The target is a MADF domain-containing protein.

Target sequence: MSSKLFDTIEFLKSYEEHPCLWNKTIPDFHNRLKRDAAEEQLLPISGLANIKELHAKIRSIRGTYNQEVAKINKSMRTGSGTSDIYKPKLQWFSYADSFLRKNVDLNMQTESNLVS

Starting minibinder sequence: SDDEALRLLFELDRATDRFFDLLPDPDDPDPGMTIEEAKAEIRRIFDRLDREHPEHAEKIEQLKRGIEPGLN

Here is the predicted structure of the unmutated complex.
């Protein structure tokens, strides 16, 4: 068997340990040496063939996460109550949201800001 | 609006990934994008954020701290 399904949660656990790859508010994010070292550590864990595929996977995971956040935020604006808020179905969303939310948190805590 | 600011942050997220993915191998860009085009996209997004969303200036400055020095 040449391949196994990609384990997104196990990947995210390792990815979280390298803030230089995801925390765009800290100086380490533009530190090329730290980024290169982090990617070399992630690549074997990911099971992907090369750095280019790793980059594409990270972009795919973050893009999918961001789309889910957008759906949640849209449902907060159009929903009639908390039970109408969109709930992501991805098993890995809550784990990603535990650390990636910080990049997109504009104090967009919802309802009260919209009323003002 | 905050929805529009969030969309710009998502665009910024994608643009910064493209740029920092290109740095290790600038001779193998994503289809149709040079490293200078990736820089320009990031700068355009920050210009829009500064101009259109000054209410988020603190967050925008935090993002610039992590991203802008890597563009030079």
């Amino acid at each position: 068997m040449s391949s196994k399904l990609f384990d997104t949660i196990e990947f995210l656990k390792s990815y979280e340990e390298h803030p230089c790859l995801w925390n765009k508010t800290i100086p380490d994010f533009h530190n090329r040496l730290k980024r290169d070292a982090a990617e070399e550590q992630l690549l074997p864990i990911s099971g992907l063939a090369n750095i280019k595929e790793l980059h594409a996977k990270i972009r795919s995971i973050r893009g999918t996460y961001n789309q889910e956040v957008a759906k949640i935020n849209k449902s907060m604006r159009t929903g009639s109550g908390t039970s109408d808020i969109y709930k992501p179905k991805l098993q890995w969303f809550s784990y990603a949201d535990s650390f990636l939310r910080k990049n997109v948190d504009l104090n967009m805590q919802t309802e009260s800001n919209l009323v003002s | 609006s905050d929805d529009e600011a969030l969309r710009l942050l998502f665009e910024l997220d994608r643009a910064t990934d493209r740029f920092f993915d290109l740095l290790p191998d600038p001779d193998d860009p994503d289809p149709g994008m040079t490293i200078e085009e990736a820089k320009a996209e990031i700068r355009r997004i920050f210009d829009r954020l500064d101009r259109e969303h000054p209410e988020h200036a603190e967050k925008i400055e935090q993002l610039k701290r992590g991203i802008e020095p890597g563009l030079n």

All structures and binding effects described here were predicted by a model, and none is an experimental result.

## Round 1: Asp13Thr

The first edit was Asp13Thr, in the binder's first helix. Asp13 formed salt bridges with the target's Lys24 and Arg62, and hydrogen bonds with its Asn66 and the Lys24 backbone. Predicted binding was far weaker, so the starting design remained the reference, the best design so far. The model could not place the variant reliably, probably because neutral threonine cannot pair with those positive charges.

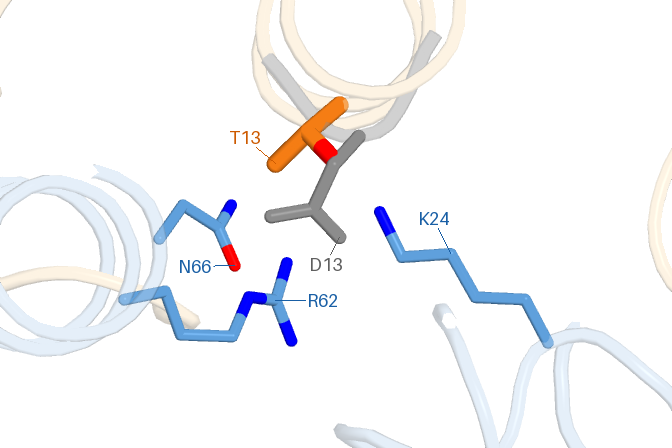
Asp13Thr laid onto the reference pose near target Lys24, Arg62 and Asn66, with the old side chain gray, the new one orange and the target's residues blue. Only one of the repeated predictions is pictured each time, with dashes for its possible hydrogen bonds; a bond that most other predictions lack is treated as absent in the text.

## Round 2: Asp13Gln

Asp13Gln replaced the same aspartate, the partner of target Lys24, Arg62 and Asn66, with a longer amide. By the model, this variant was much less likely to bind, and it was dropped. Again no dependable pose emerged. Glutamine can form hydrogen bonds but carries no charge, which suggested that polarity alone was not enough here.

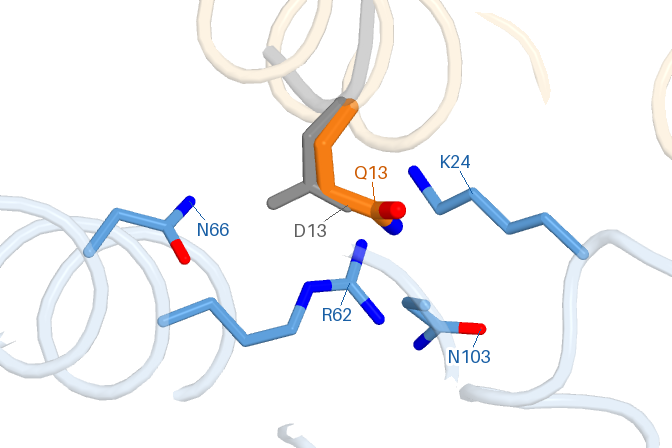
Asp13Gln laid onto the reference pose, with target Lys24, Arg62, Asn66 and Asn103.

## Round 3: Asp13His and Phe20Tyr

Asp13His altered that charged contact again, while Phe20Tyr added a hydroxyl to a ring resting against the target's Phe29, His30 and Arg35. The pair was predicted to weaken binding sharply and was discarded. Its placement was uncertain. Losing the negative charge could have been enough, as in the earlier rounds, so little could be learned about tyrosine.

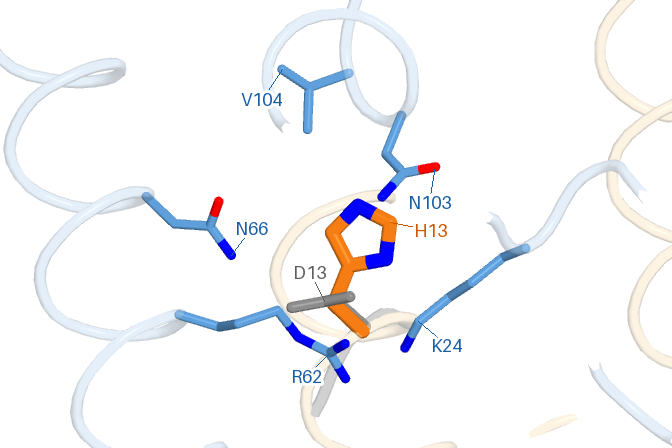
Asp13His laid onto the reference pose, with target Lys24, Arg62, Asn66, Asn103 and Val104.

## Round 4: Asp21Glu and Ile67Phe

Asp21Glu lengthened a first-helix residue that touched target His55 and formed a salt bridge with Arg59. Ile67Phe enlarged a third-helix residue lying against target Lys24 and Phe29. The result was expected to be a much weaker binder, and the reference stood.

Both new residues kept their partners, but binder Leu63 lost target Thr25, and binder Pro69 lost target His30. The larger ring may have displaced the third helix, though the glutamate could also have contributed.

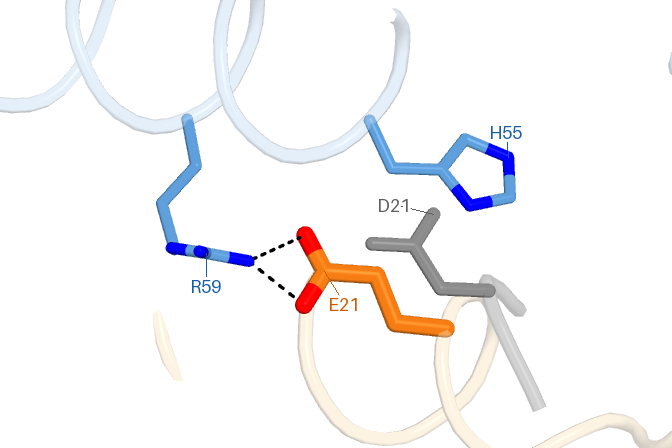
Asp21Glu with target His55 and Arg59.

## Round 5: Gln62Ala

Gln62Ala trimmed a third-helix side chain that touched the target's Thr25. Predicted binding was stronger, and this variant became the reference.

Alanine kept Thr25 and also met target Met108. Elsewhere, binder Asp13 and Thr16 gained packing against target Val104 and Lys24, respectively, while some contacts around binder positions 17 to 21 disappeared. A methyl group may have fitted this spot more easily than a flexible amide, and alanine also suits helices.

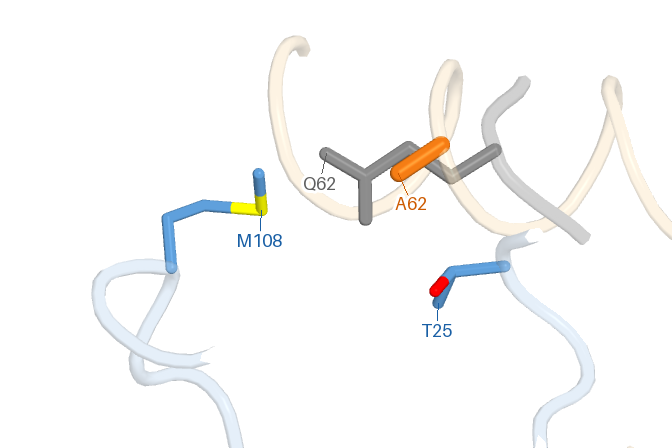
Gln62Ala with target Thr25 and Met108.

## Round 6: Leu6Phe

Leu6Phe put an aromatic ring early in the first helix, where leucine now touched target Leu106. The variant was about as likely to bind, by the model, and was not kept.

The ring reached target Asn73 and Val104 as well as Leu106. However, binder Asp13 and Thr16 lost their hydrogen bonds to target Lys24, which may have offset the extra packing.

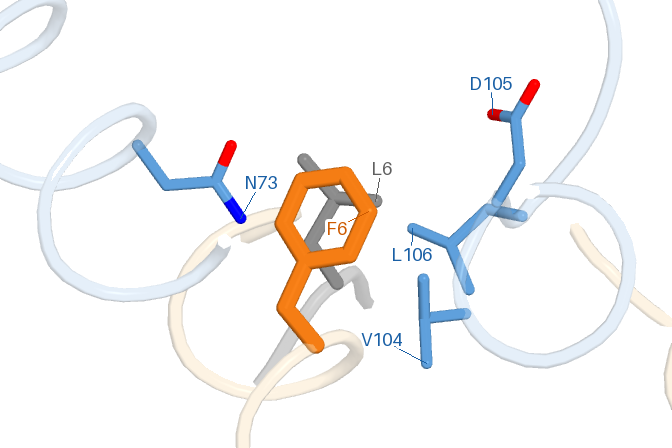
Leu6Phe with target Asn73, Val104, Asp105 and Leu106.

## Round 7: Asp21Leu and Ile67Pro

Asp21Leu removed a charge that, in this reference, paired with target Arg35. Ile67Pro replaced the residue lying against target Lys24 and Phe29. Together they were predicted to weaken binding greatly, and neither was retained.

The model found no convincing arrangement for the complex. Leucine cannot form a salt bridge and proline tends to disrupt helices, so either edit could have been responsible.

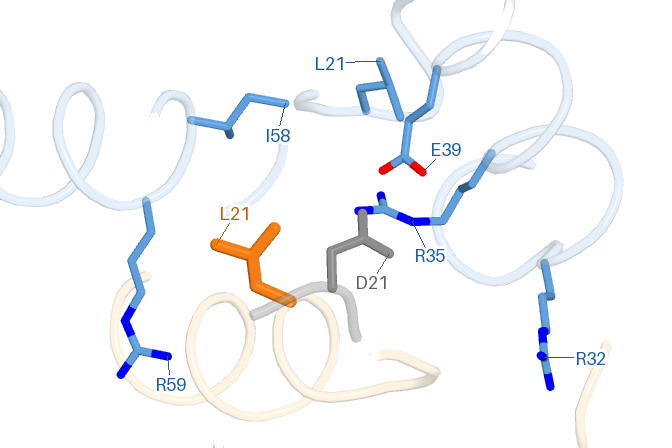
Asp21Leu with target Leu21, Arg32, Arg35, Glu39, Ile58 and Arg59.

## Round 8: Met33Val and Ala62Gln

Met33Val changed a binder loop residue with no consistent target contact. Ala62Gln restored glutamine where alanine had touched target Thr25 and Met108. Predicted binding was weaker, leaving the reference unchanged.

Val33 made no lasting contact either, and the glutamine kept Thr25 but lost Met108. This agreed with the preference for alanine in round 5, although an effect of valine could not be excluded.

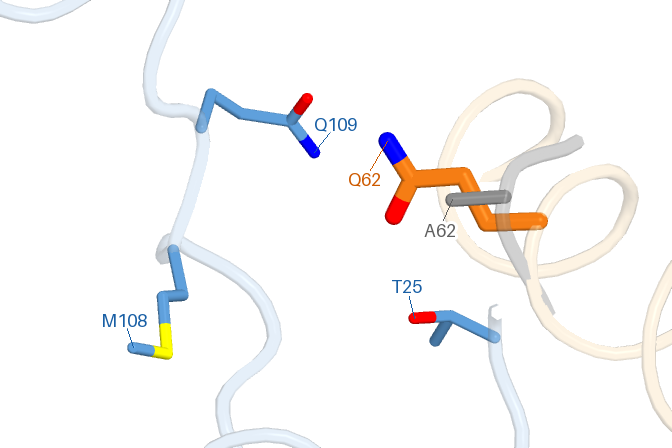
Ala62Gln with target Thr25, Met108 and Gln109.

## Round 9: Leu9Ile and Leu63Thr

Leu9Ile reshaped a first-helix contact with target Val104 and Leu106, and Leu63Thr shortened a third-helix contact with target Lys24 and Thr25. Predicted binding hardly changed, so the reference stayed.

Ile9 only grazed target Asn103 and Leu106, and Thr63 held just Lys24. Binder Leu6 and Phe10 picked up target Val104, perhaps making up for the looser fit.

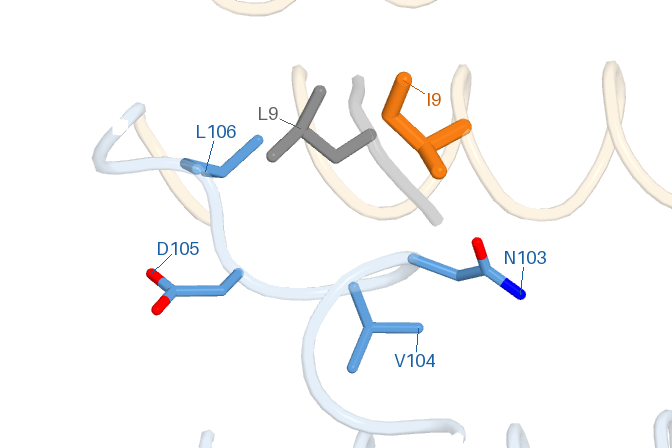
Leu9Ile with target Asn103, Val104, Asp105 and Leu106.

## Round 10: Phe10Met and Pro31Ile

Phe10Met replaced a first-helix ring that sat against target Asn66 and Ala70. Pro31Ile changed a loop residue that had no regular contact with the target. This design was expected to be a stronger binder and took over as the reference, carrying both edits.

Met10 touched target Asn66, Val69 and Val104, while Ile31 reached Arg59. Binder Arg14 also met target Asn66. Flexible methionine may have followed the surface better, or isoleucine may have added useful packing, but the two were never tested apart.

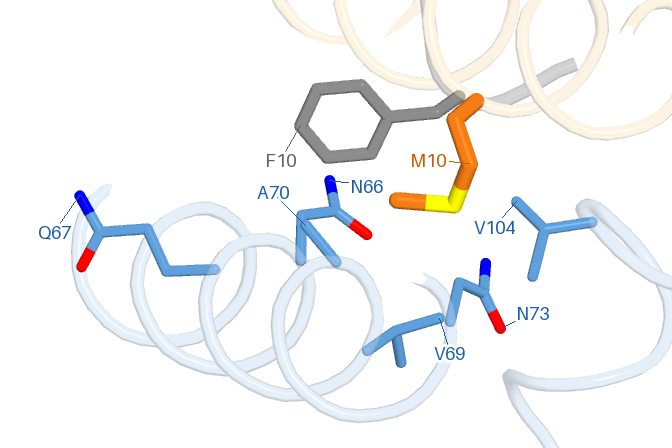
Phe10Met with target Asn66, Gln67, Val69, Ala70, Asn73 and Val104.

## Round 11: Asp17Tyr and His53Phe

Asp17Tyr replaced a first-helix aspartate that formed salt bridges with target Lys24 and Arg62. His53Phe altered a loop residue without a stable target contact. The new design was more likely to bind, by the model, and both edits entered the reference.

Tyr17 lay against target Phe29, Ile58 and Arg62, and hydrogen bonded to Arg62 and the Leu21 backbone. Phe53 met target Leu106, and binder Leu6 now contacted target Val69, Ala70 and Asn73. Tyrosine plausibly suited this mixed surface by combining a nonpolar ring with a polar tip, while binder Asp13 still supplied a negative charge nearby. Phe53 could equally have provided some or all of the gain.

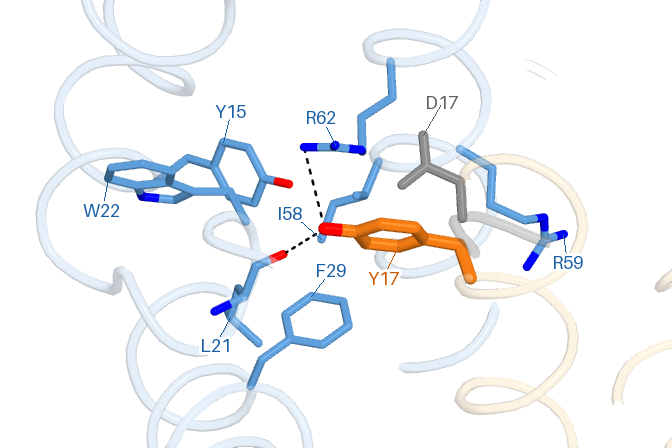
Asp17Tyr with target Tyr15, Leu21, Trp22, Phe29, Ile58, Arg59 and Arg62.

## Round 12: Asp3Pro and Tyr17Ile

Asp3Pro changed the first-helix residue that formed a salt bridge with target Arg77. Tyr17Ile replaced the ring that contacted target Leu21, Phe29, Ile58 and Arg62. Predicted binding was much weaker, and the edits were set aside.

The binder adopted a different pose, with Pro3 making no sustained contact and Ile17 touching only target Phe29. Isoleucine lacks tyrosine's reach and hydroxyl, and proline lacks aspartate's charge, so both losses may have mattered.

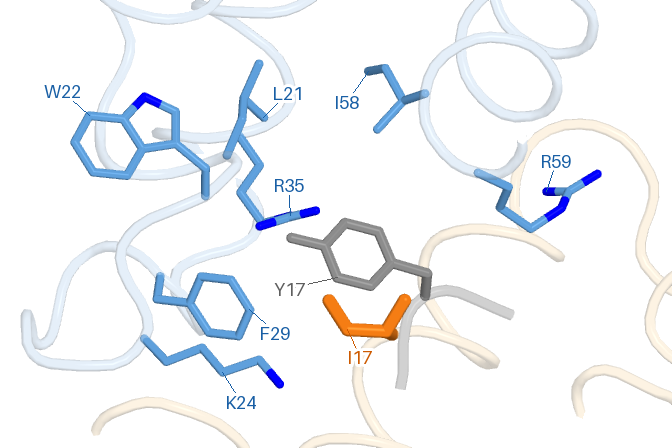
Tyr17Ile with target Leu21, Trp22, Lys24, Phe29, Arg35, Ile58 and Arg59.

## Round 13: Asp21Glu and Ala62Gly

Asp21Glu lengthened the acid that now faced target His55 and Arg59, while Ala62Gly removed the methyl group touching target Thr25. The combination was predicted to weaken binding and was not carried forward.

Glu21 preserved the aspartate's contacts, but Gly62 merely brushed target Lys24 and Thr25. Binder Tyr17 also lost its hydrogen bond to target Arg62. Glycine may have offered too little surface and too much flexibility. Still, glutamate had also been present in round 4, and it could not be assumed harmless.

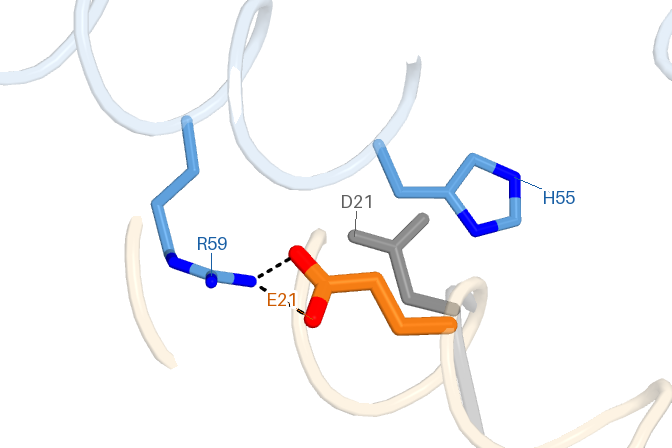
Asp21Glu with target His55 and Arg59.

## Round 14: Arg18Glu and Ile67Tyr

Arg18Glu reversed the charge of a first-helix residue that touched the target's similarly charged Arg59. Ile67Tyr introduced a ring against target Lys24 and Phe29. By the model, the variant was far less likely to bind, so the reference held.

No trustworthy pose was obtained. On charge alone, glutamate should have suited Arg59, so crowding by tyrosine was a plausible cause, echoing round 4. Neither edit was isolated, however.

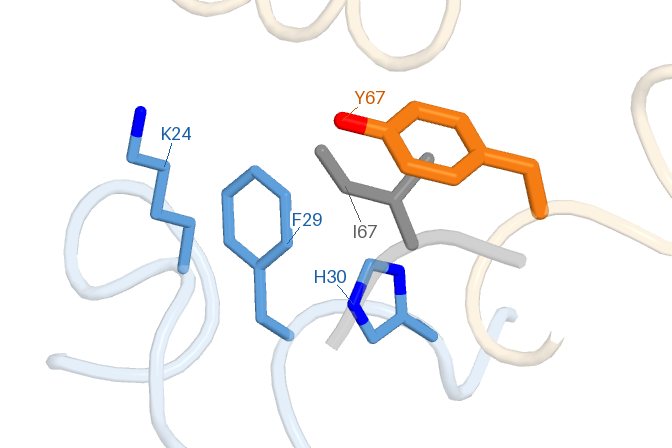
Ile67Tyr with target Lys24, Phe29 and His30.

## Round 15: Leu9Ala and Gly66Glu

Leu9Ala shortened the side chain lying along target Val104, Asp105 and Leu106. Gly66Glu added a side chain in the third helix, where the binder's backbone hydrogen bonded to target His30. This variant was expected to be a far weaker binder and was dropped.

The model could not settle on a binding position. Alanine probably gave up nonpolar packing, and glutamate may have blocked the close backbone approach that glycine allowed.

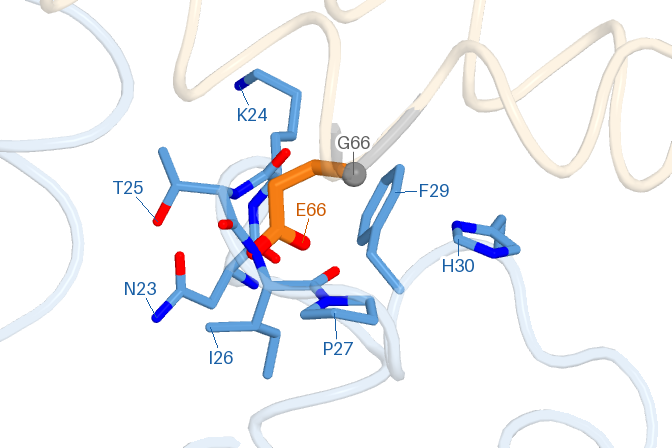
Gly66Glu laid onto the reference pose, with target Asn23, Lys24, Thr25, Ile26, Pro27, Phe29 and His30.

## Round 16: Leu6Phe

Leu6Phe returned, this time with the leucine sitting against target Val69, Ala70 and Asn73. Predicted binding was weaker, and leucine stayed.

The ring kept Val69 and Ala70 and exchanged Asn73 for Val104. Binder Met10 lost target Gln67 and Ala70, and binder Asp13 lost its hydrogen bond to target Asn66. As in round 6, the added bulk seemed to disturb contacts farther along the helix, though here the gains apparently did not compensate.

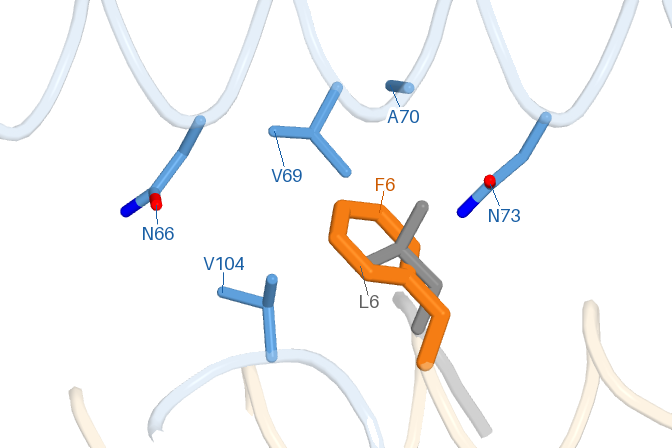
Leu6Phe with target Asn66, Val69, Ala70, Asn73 and Val104.

## Round 17: Leu6Met

Leu6Met placed an unbranched side chain at the same contact with target Val69, Ala70 and Asn73. The model rated it about equally likely to bind, and the reference was retained.

Methionine kept Val69 and Asn73 but not Ala70. Its similar size and greater flexibility probably let it stand in for leucine.

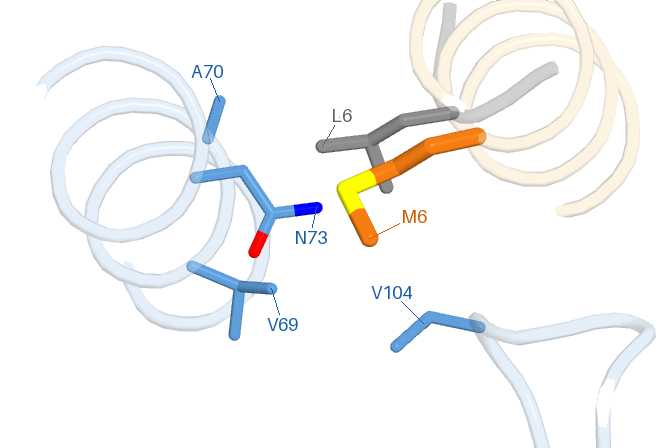
Leu6Met with target Val69, Ala70, Asn73 and Val104.

## The final design

The best design was the reference from round 11, carrying Phe10Met, Asp17Tyr, Pro31Ile, His53Phe and Gln62Ala. Its interface was modelled with confidence, and its predicted binding was far stronger than the starting design's.

Final sequence: SDDEALRLLMELDRATYRFFDLLPDPDDPDIGMTIEEAKAEIRRIFDRLDREFPEHAEKIEALKRGIEPGLN

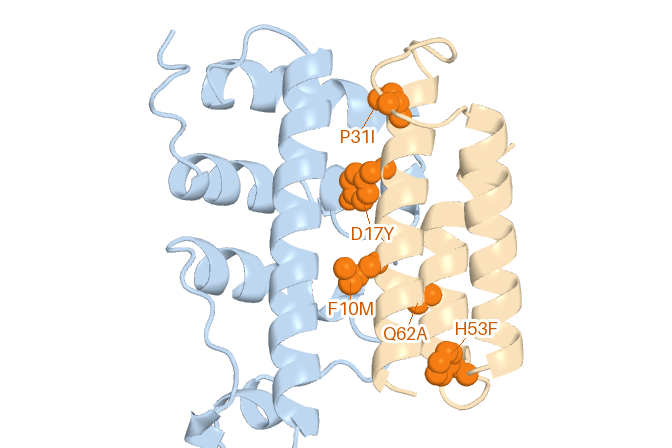
The whole final complex, with the target pale blue, the binder pale orange and side chains that differ from the start shown as orange spheres.

## What this target wants

The predictions favored a first helix combining charge with well-fitted nonpolar side chains. The clearest preference was binder Asp13, paired with target Lys24 and Arg62. Binder Tyr17 offered packing and hydrogen bonds nearby, with Phe20 against target Phe29 and His30. Binder Asp3 and Asp21 met target Arg77 and Arg59. Position 6 suited leucine or methionine, Met10 lay beside target Ala70, and binder Leu9 and Phe53 covered target Leu106.

In the third helix, the model favored compact residues: Ala62 against target Thr25, Gly66 beside target His30, and Ile67 against target Lys24 and Phe29.

The predictions argued against neutral replacements for binder Asp13, glutamine at position 62 and, in the final setting, phenylalanine at position 6. Rings or proline at 67, glutamate at 66, glycine at 62, alanine at 9, isoleucine at 17, proline at 3 and replacements for Asp21 also accompanied weaker predicted binding. Those came only in paired edits, so they are less certain warnings.